# Editing a minibinder against a glucosamine/galactosamine-6-phosphate isomerase domain

The target was a glucosamine/galactosamine-6-phosphate isomerase domain-containing protein from Sar.

Target sequence: MKESNLPIDDNGLPVFDLALIGVGDDGHIGSLYPNREEVLEETKWVLPVDMKSPPSITLSLPVMKNSKKIVVAACGVSDKYPQGKSEGMRRAIVAAEETLQTFPAVGLRDVATWVMDKAAASKLGEEYN

Starting binder: GRILIHAAERDFPTIIRFLRDQLNAELVDAEVEEDPDGTLFVFLTFEDKRGRTYTVLVILERN

Nothing was tested at the bench, so every structure and binding effect here is a model's prediction.

## Design 1: A7I+P13E+E47R+I59F

Predicted affinity following A7I+P13E+E47R+I59F decreased relative to the starting binder, which remained the incumbent. Binder I59 had made backbone hydrogen bonds with target L20 and G22 while nestling against I21 and M64. Binder E47 had touched target K2, whereas A7 and P13 had no stable contacts. The variant could not be placed reliably, so crowding by phenylalanine and repulsion from arginine were only possible explanations.

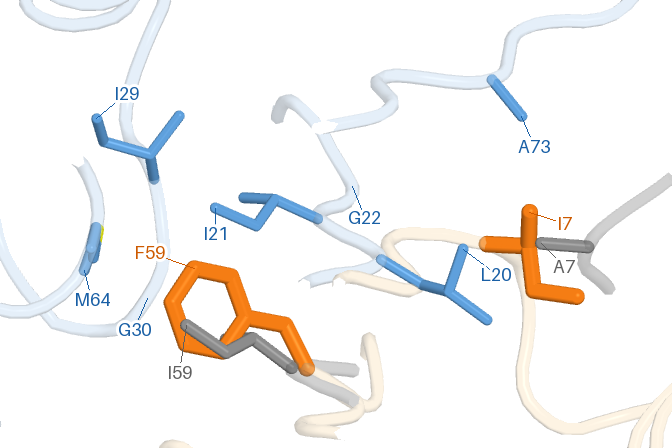
I59F and A7I, overlaid on the earlier pose near target I21, M64 and A73, with old side chains gray, new ones orange and target residues blue. Here and below, any dashes link polar atoms that lie close in one sampled model; the text goes by what most predictions agree on, which may be fewer bonds.

## Design 2: E9K+D35L

Introduced into this binder, E9K+D35L was a neutral change for predicted binding and was not kept. Binder position 9 stayed off the interface with either charge. D35L exchanged a hydrogen bond to target S31 for glancing contact with S31, S56 and I57, apparently an even trade.

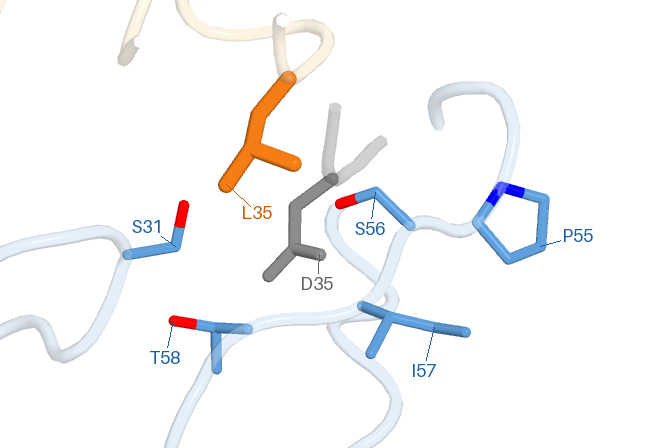
D35L beside target S31, S56 and I57.

## Design 3: T55N

Honestly, the T55N mutant looked like an improvement in the model, and it became the incumbent. Threonine had touched target F16 and hydrogen-bonded with D17 and L18. Asparagine retained only the bonds from its own backbone to D17, but added a hydrogen bond to the target's N5 backbone and contact with L6.

The binder also shifted, bringing its I5 against target C75 and its F43 against target M1. The longer amide probably suited the target's N-terminal loop, though the repositioning may have mattered too.

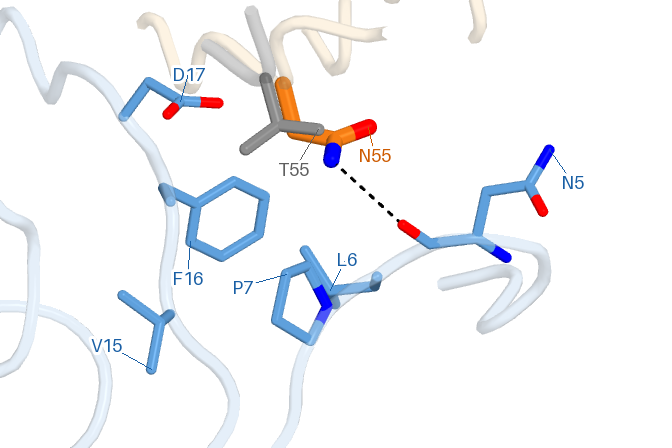
T55N among target N5, L6, F16 and D17.

## Design 4: P36S

Variant P36S, modelled against the target, showed essentially no change in affinity, so proline stayed. It had rested against target M51 and K52, while serine touched P54 and hydrogen-bonded to its backbone. Binder D37 picked up target K52, and binder E31 met target M1, suggesting that contacts were merely redistributed.

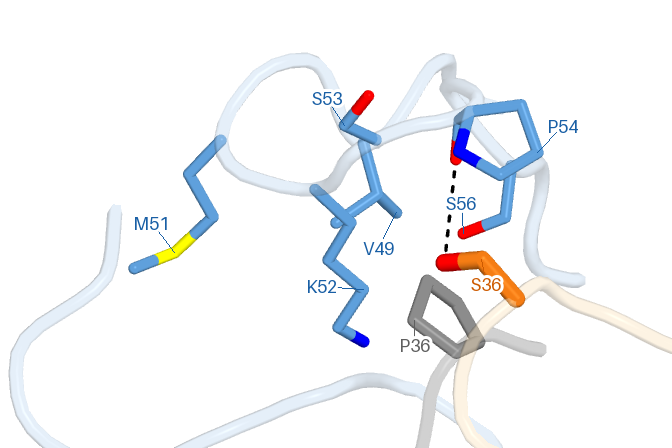
P36S near target M51, K52 and P54.

## Design 5: R62E

With the incumbent as reference, computed affinity following R62E was maintained. Arginine in this binder loop had no lasting partner. Glutamate hydrogen-bonded to target K80, but through its backbone, so the reversed charge had no clear role. The edit was set aside.

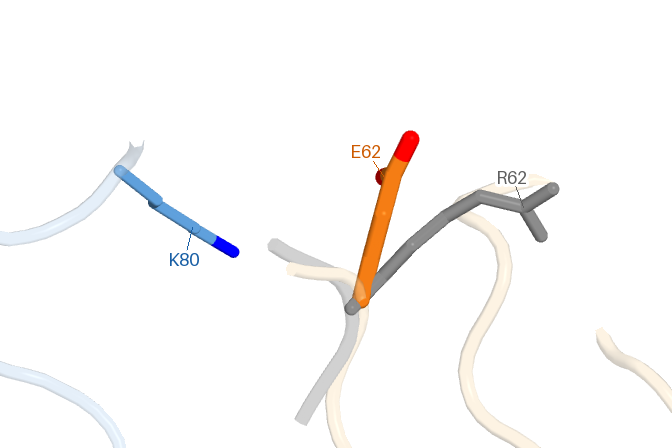
R62E next to target K80.

## Design 6: N55T+L57T+E61P

Putting N55T+L57T+E61P into the binder was a large setback for predicted binding. The edits reverted position 55, removed the glutamate that hydrogen-bonded to target H28, and replaced a leucine seated against target F16, A19 and L59. A smaller, more polar threonine might have filled that hydrophobic patch poorly. Without a dependable pose, though, no single edit could be blamed, and the incumbent stood.

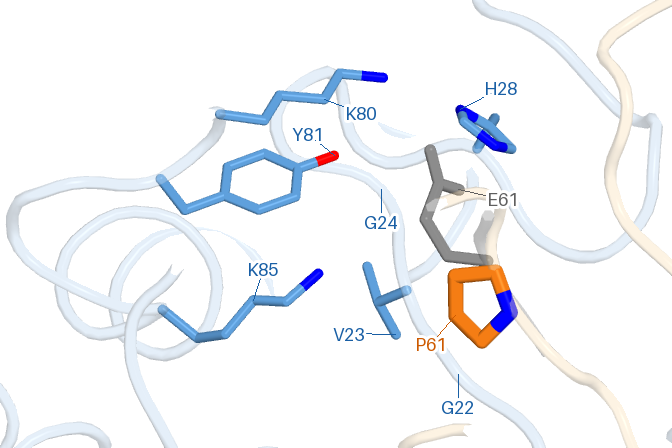
E61P, overlaid on the earlier pose near target G22, V23, G24 and H28.

## Design 7: E31D+E33A+F41L+I59F

Frankly, E31D+E33A+F41L+I59F looked like a big step backward in the predictions and was dropped. Binder E31 and E33 had only grazed the target, whereas F41 had covered target G30, T58 and L59, and binder I59 had sat against target I21 and M64. No reliable complex emerged. Sharing I59F with design 1 made extra bulk there a suspect, although neither design isolated it.

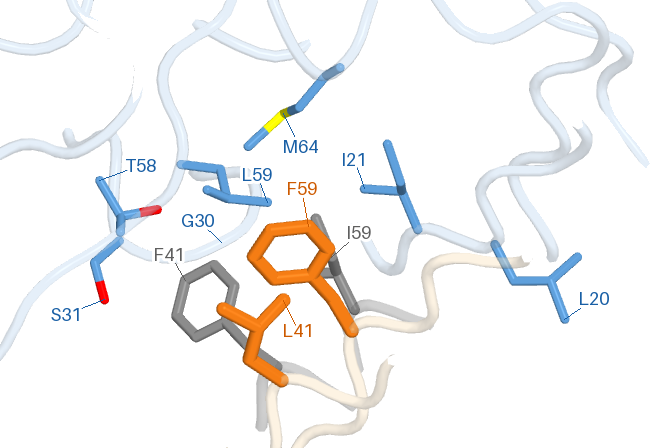
I59F and F41L with target I21, G30, T58, L59 and M64.

## Design 8: D35Q+R62E

Variant D35Q+R62E showed a gain in predicted affinity and became the incumbent. Where aspartate had bonded to target S31, glutamine lay along S56 and I57 and hydrogen-bonded to the I57 backbone. Nearby, binder P36 gained contact with target P54 and P55, and binder D37 took over bonding to S31. Binder F43 lost target M1.

Binder E62 only brushed target K80, and R62E alone had been neutral, so D35Q was the likely contributor. Glutamine reaches farther than aspartate and can donate a hydrogen bond, which plausibly suited this exposed stretch of backbone.

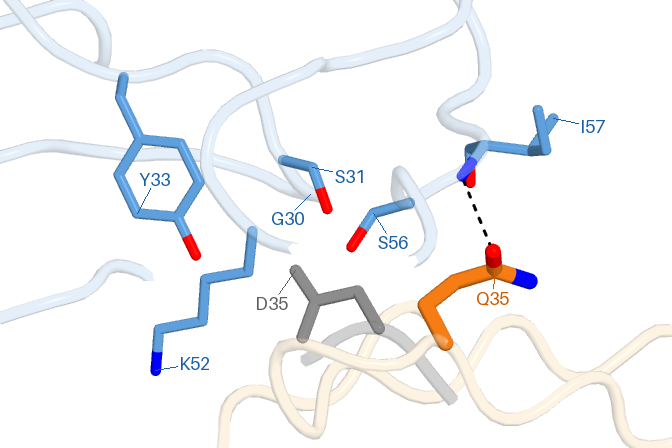
D35Q beside target S31, S56 and I57.

## Design 9: I5Y+P36Y

Modelled affinity following I5Y+P36Y stayed level with the incumbent's, and neither edit was kept. Binder I5 had leaned on target C75, but tyrosine only skimmed C75 and G76. Binder Y36 retained target P54 while losing P55 and S56, and binder Q35 also lost S56. Neither ring appeared to find a pocket.

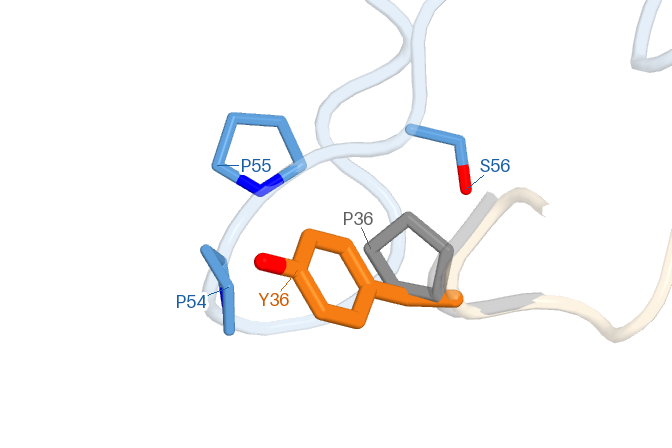
P36Y by target P54, P55 and S56.

## Design 10: P13R

Introduced into the binder's helix, P13R was neutral for predicted binding and was left behind. Neither proline nor arginine held a target contact. Elsewhere, binder L19 gained target L20 while binder I5 lost target C75, with no evident net benefit.

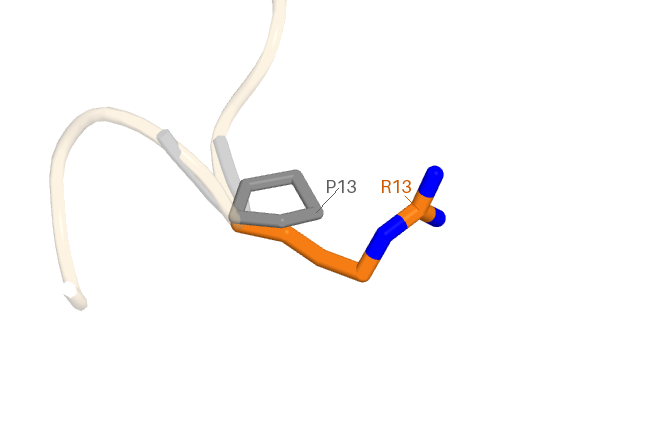
P13R, with no target residue close enough to draw.

## Design 11: T53N

The T53N mutant honestly looked like a wash in the model, so threonine stayed. It had grazed target D17, and asparagine grazed both N5 and D17. The substitution that helped at binder position 55 probably sat too far toward the rim here to matter.

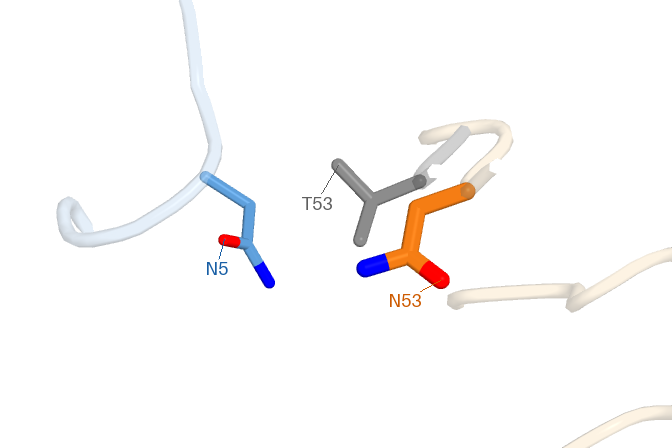
T53N near target N5.

## Design 12: Q35H+T39L+F41N+E61T

Variant Q35H+T39L+F41N+E61T came out with a large loss in computed affinity and was discarded. All four binder positions had been engaged: Q35 with target S56 and I57, T39 with target G30, F41 with target G30, T58 and L59, and E61 with target G22, V23, H28 and G30.

Glycine lets neighbours approach closely, so reshaping several side chains around target G30 may have spoiled a snug fit. The pose was too uncertain to check that.

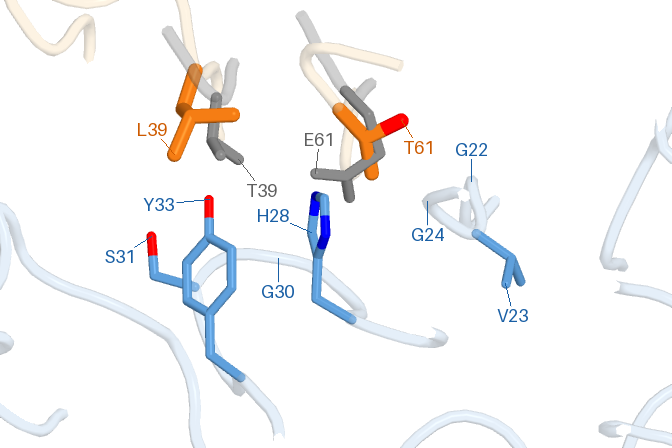
E61T and T39L around target G22, H28, G30 and S31.

## Design 13: L57E

Predicted affinity following L57E fell far below the incumbent's, and leucine stayed. Binder L57 had paired its backbone with target L18 and L20 and tucked its side chain against F16, A19 and L59. The glutamate variant had no trustworthy placement. The likely cause was the cost of stripping water from a charged group to bury it among nonpolar residues. This lone edit also made L57T a stronger suspect in design 6.

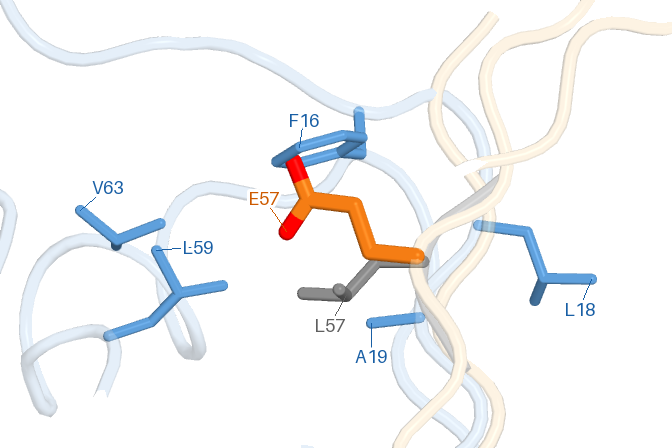
L57E, overlaid on the earlier pose among target F16, A19 and L59.

## Design 14: A8E+D11I+E34R+E61P

Introduced together, A8E+D11I+E34R+E61P improved predicted binding, and all four were carried forward. Binder D11 had lacked a stable contact, but isoleucine settled against target A73, C75 and V115, a nonpolar patch. Binder P61 gave up glutamate's hydrogen bonds to target H28 and G30 and fitted against G22, V23, G24 and H28. Binder position 8 moved from brushing target A73 to brushing C75, and position 34 remained unengaged.

The pose shifted, pairing the backbones of binder G1 and R2 with target R109 and A112. Binder R2 also met target T113, while binder I5 lost C75. The new hydrophobic contact was an appealing explanation, but D11I was not tested alone.

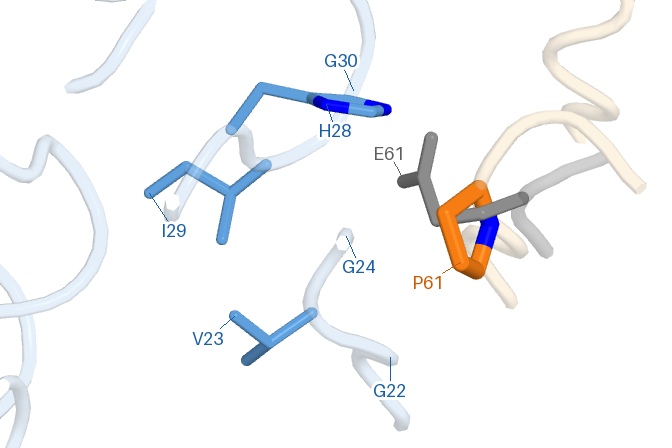
E61P against target G22, V23, G24 and H28.

## Design 15: I3V+F41L

In all honesty, I3V+F41L looked like a draw in the predictions and was not adopted. Binder V3 kept isoleucine's contacts with target I93 and Y128, exchanging L124 for M116. Binder L41 lost the ring's contacts with target G30, T58 and L59 and merely skimmed I57, while the backbone of binder N63 gained a bond to target Y81. F41 thus seemed more replaceable than its contacts implied, at least in this background.

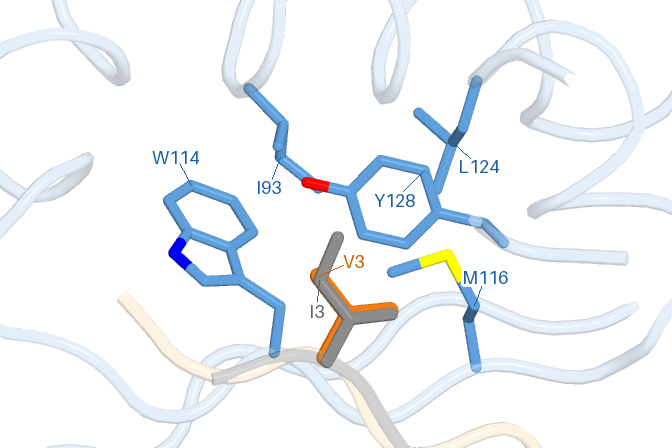
I3V among target I93, M116, L124 and Y128.

## Design 16: I3Y+F18I+D37L

Variant I3Y+F18I+D37L, modelled against the target, gained affinity and became the incumbent. Binder D37 had hydrogen-bonded to target S31, Y33 and S56. Leucine kept only the backbone bond to S56, but nestled among Y33, V49, M51, K52 and S56, suggesting that covering nonpolar surface could repay lost polar bonds.

Binder Y3 lay against target W114, M116 and Y128, leaving I93 and L124, and binder position 18 stayed off the interface. Binder E62 gained bonds to target H28 and Y33, while the G1 and R2 contacts acquired in design 14 disappeared. The credit could not be divided among the edits.

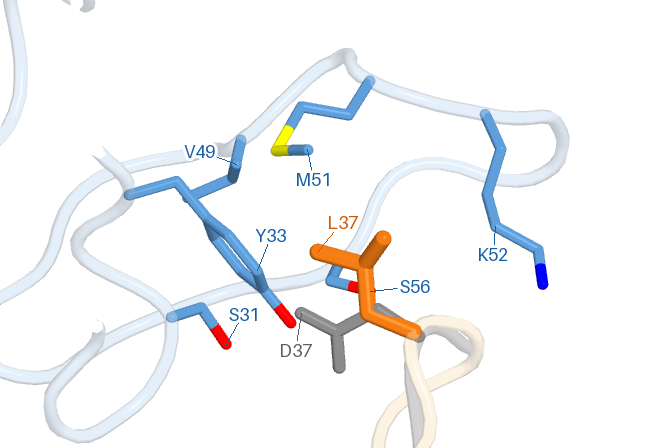
D37L among target Y33, V49, M51, K52 and S56.

## Design 17: R2P+Q35D+N55T+E62R

Relative to the incumbent, computed affinity following R2P+Q35D+N55T+E62R decreased, and the edits were rejected. Binder P2, lacking an amide hydrogen, lost arginine's backbone pairing with target W114. Binder L4 also lost its pairing with target W114 and M116, and binder I5 left target K118, as though the strand had peeled away.

The reversions at binder positions 35 and 55 traded bonds to the target's I57 and N5 backbones for bonds to S31 and D17. Binder R62 lost target Y33 and put a positive charge near target K52. Any of these could have contributed.

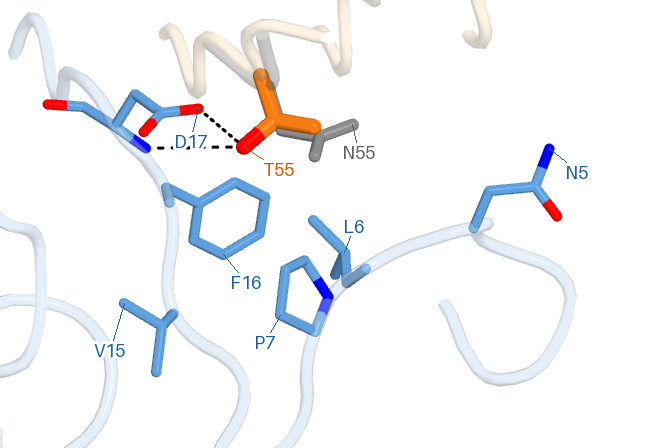
N55T beside target N5, L6, F16 and D17.

## Design 18: L37I+N55Q+V58D

Introduced into the incumbent, L37I+N55Q+V58D was a major setback for predicted binding and was not kept. Binder I37 no longer reached target V49 or K52, while Q55 preserved asparagine's hydrogen bonds. Binder F12 lost target I21, and binder E62 loosened against target H28.

Binder D58 still touched target L20, as valine had, but now pressed a charge against a hydrocarbon side chain. That mismatch, along with aspartate's poor fit in strands, was a plausible but unisolated cause.

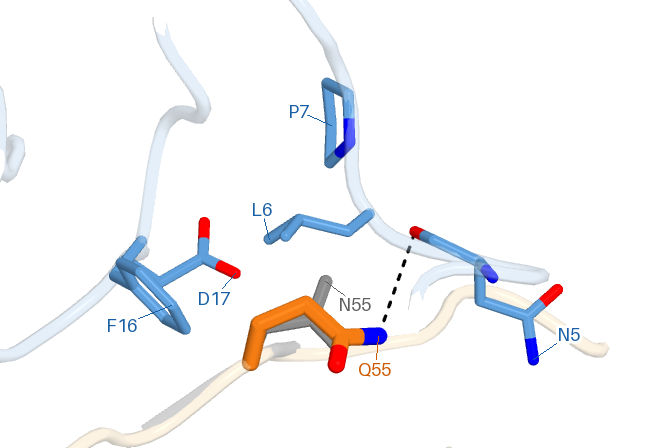
N55Q beside target N5, L6, F16 and D17.

## The overall best and what the target favored

Design 16 finished best, with predicted binding far better than the starting binder's. It carried I3Y+A8E+D11I+F18I+E34R+D35Q+D37L+T55N+E61P+R62E.

Final binder: GRYLIHAEERIFPTIIRILRDQLNAELVDAEVERQPLGTLFVFLTFEDKRGRTYNVLVILPEN

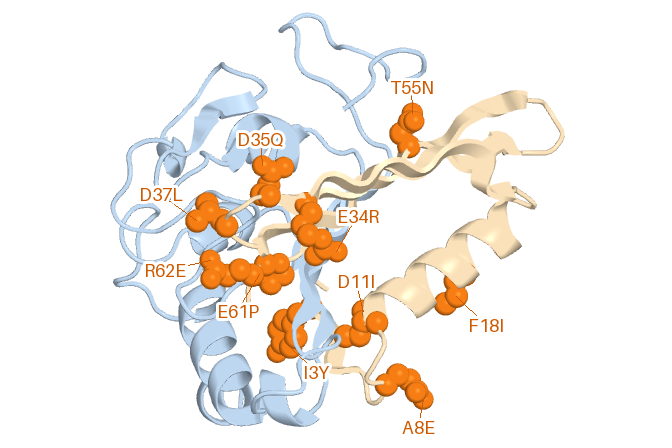
The final complex, with the target pale blue, the binder pale orange and side chains that differ from the start as orange spheres.

The final interface was confidently modelled and rested on two runs of backbone pairing. Binder N55, L57 and I59 followed target D17 through G22, while binder R2, L4 and H6 paired with target W114 and M116. The predictions favored aliphatic side chains at binder positions 57 to 59, most clearly leucine at 57. The binder's helix added nonpolar cover, with I11 over target A73, C75 and V115, and binder F12, I15 and I16 around target L20.

Around that core, they favored amides able to reach target backbone, namely asparagine at binder position 55 and probably glutamine at 35. Binder Y3, I11, L37 and P61 all made close contacts, though each arrived with other edits, and glutamate at 62 offered a hydrogen bond to target Y33. Edits at binder positions 9, 13, 36 and 53 could be absorbed but brought no predicted gain.

Above all, the predictions argued against burying a charge at binder position 57. With less certainty, because the evidence came from combined edits, they also disfavored a charge at 58, aromatic bulk at 59, proline at 2, and reshaping several contacts around target G30 at once.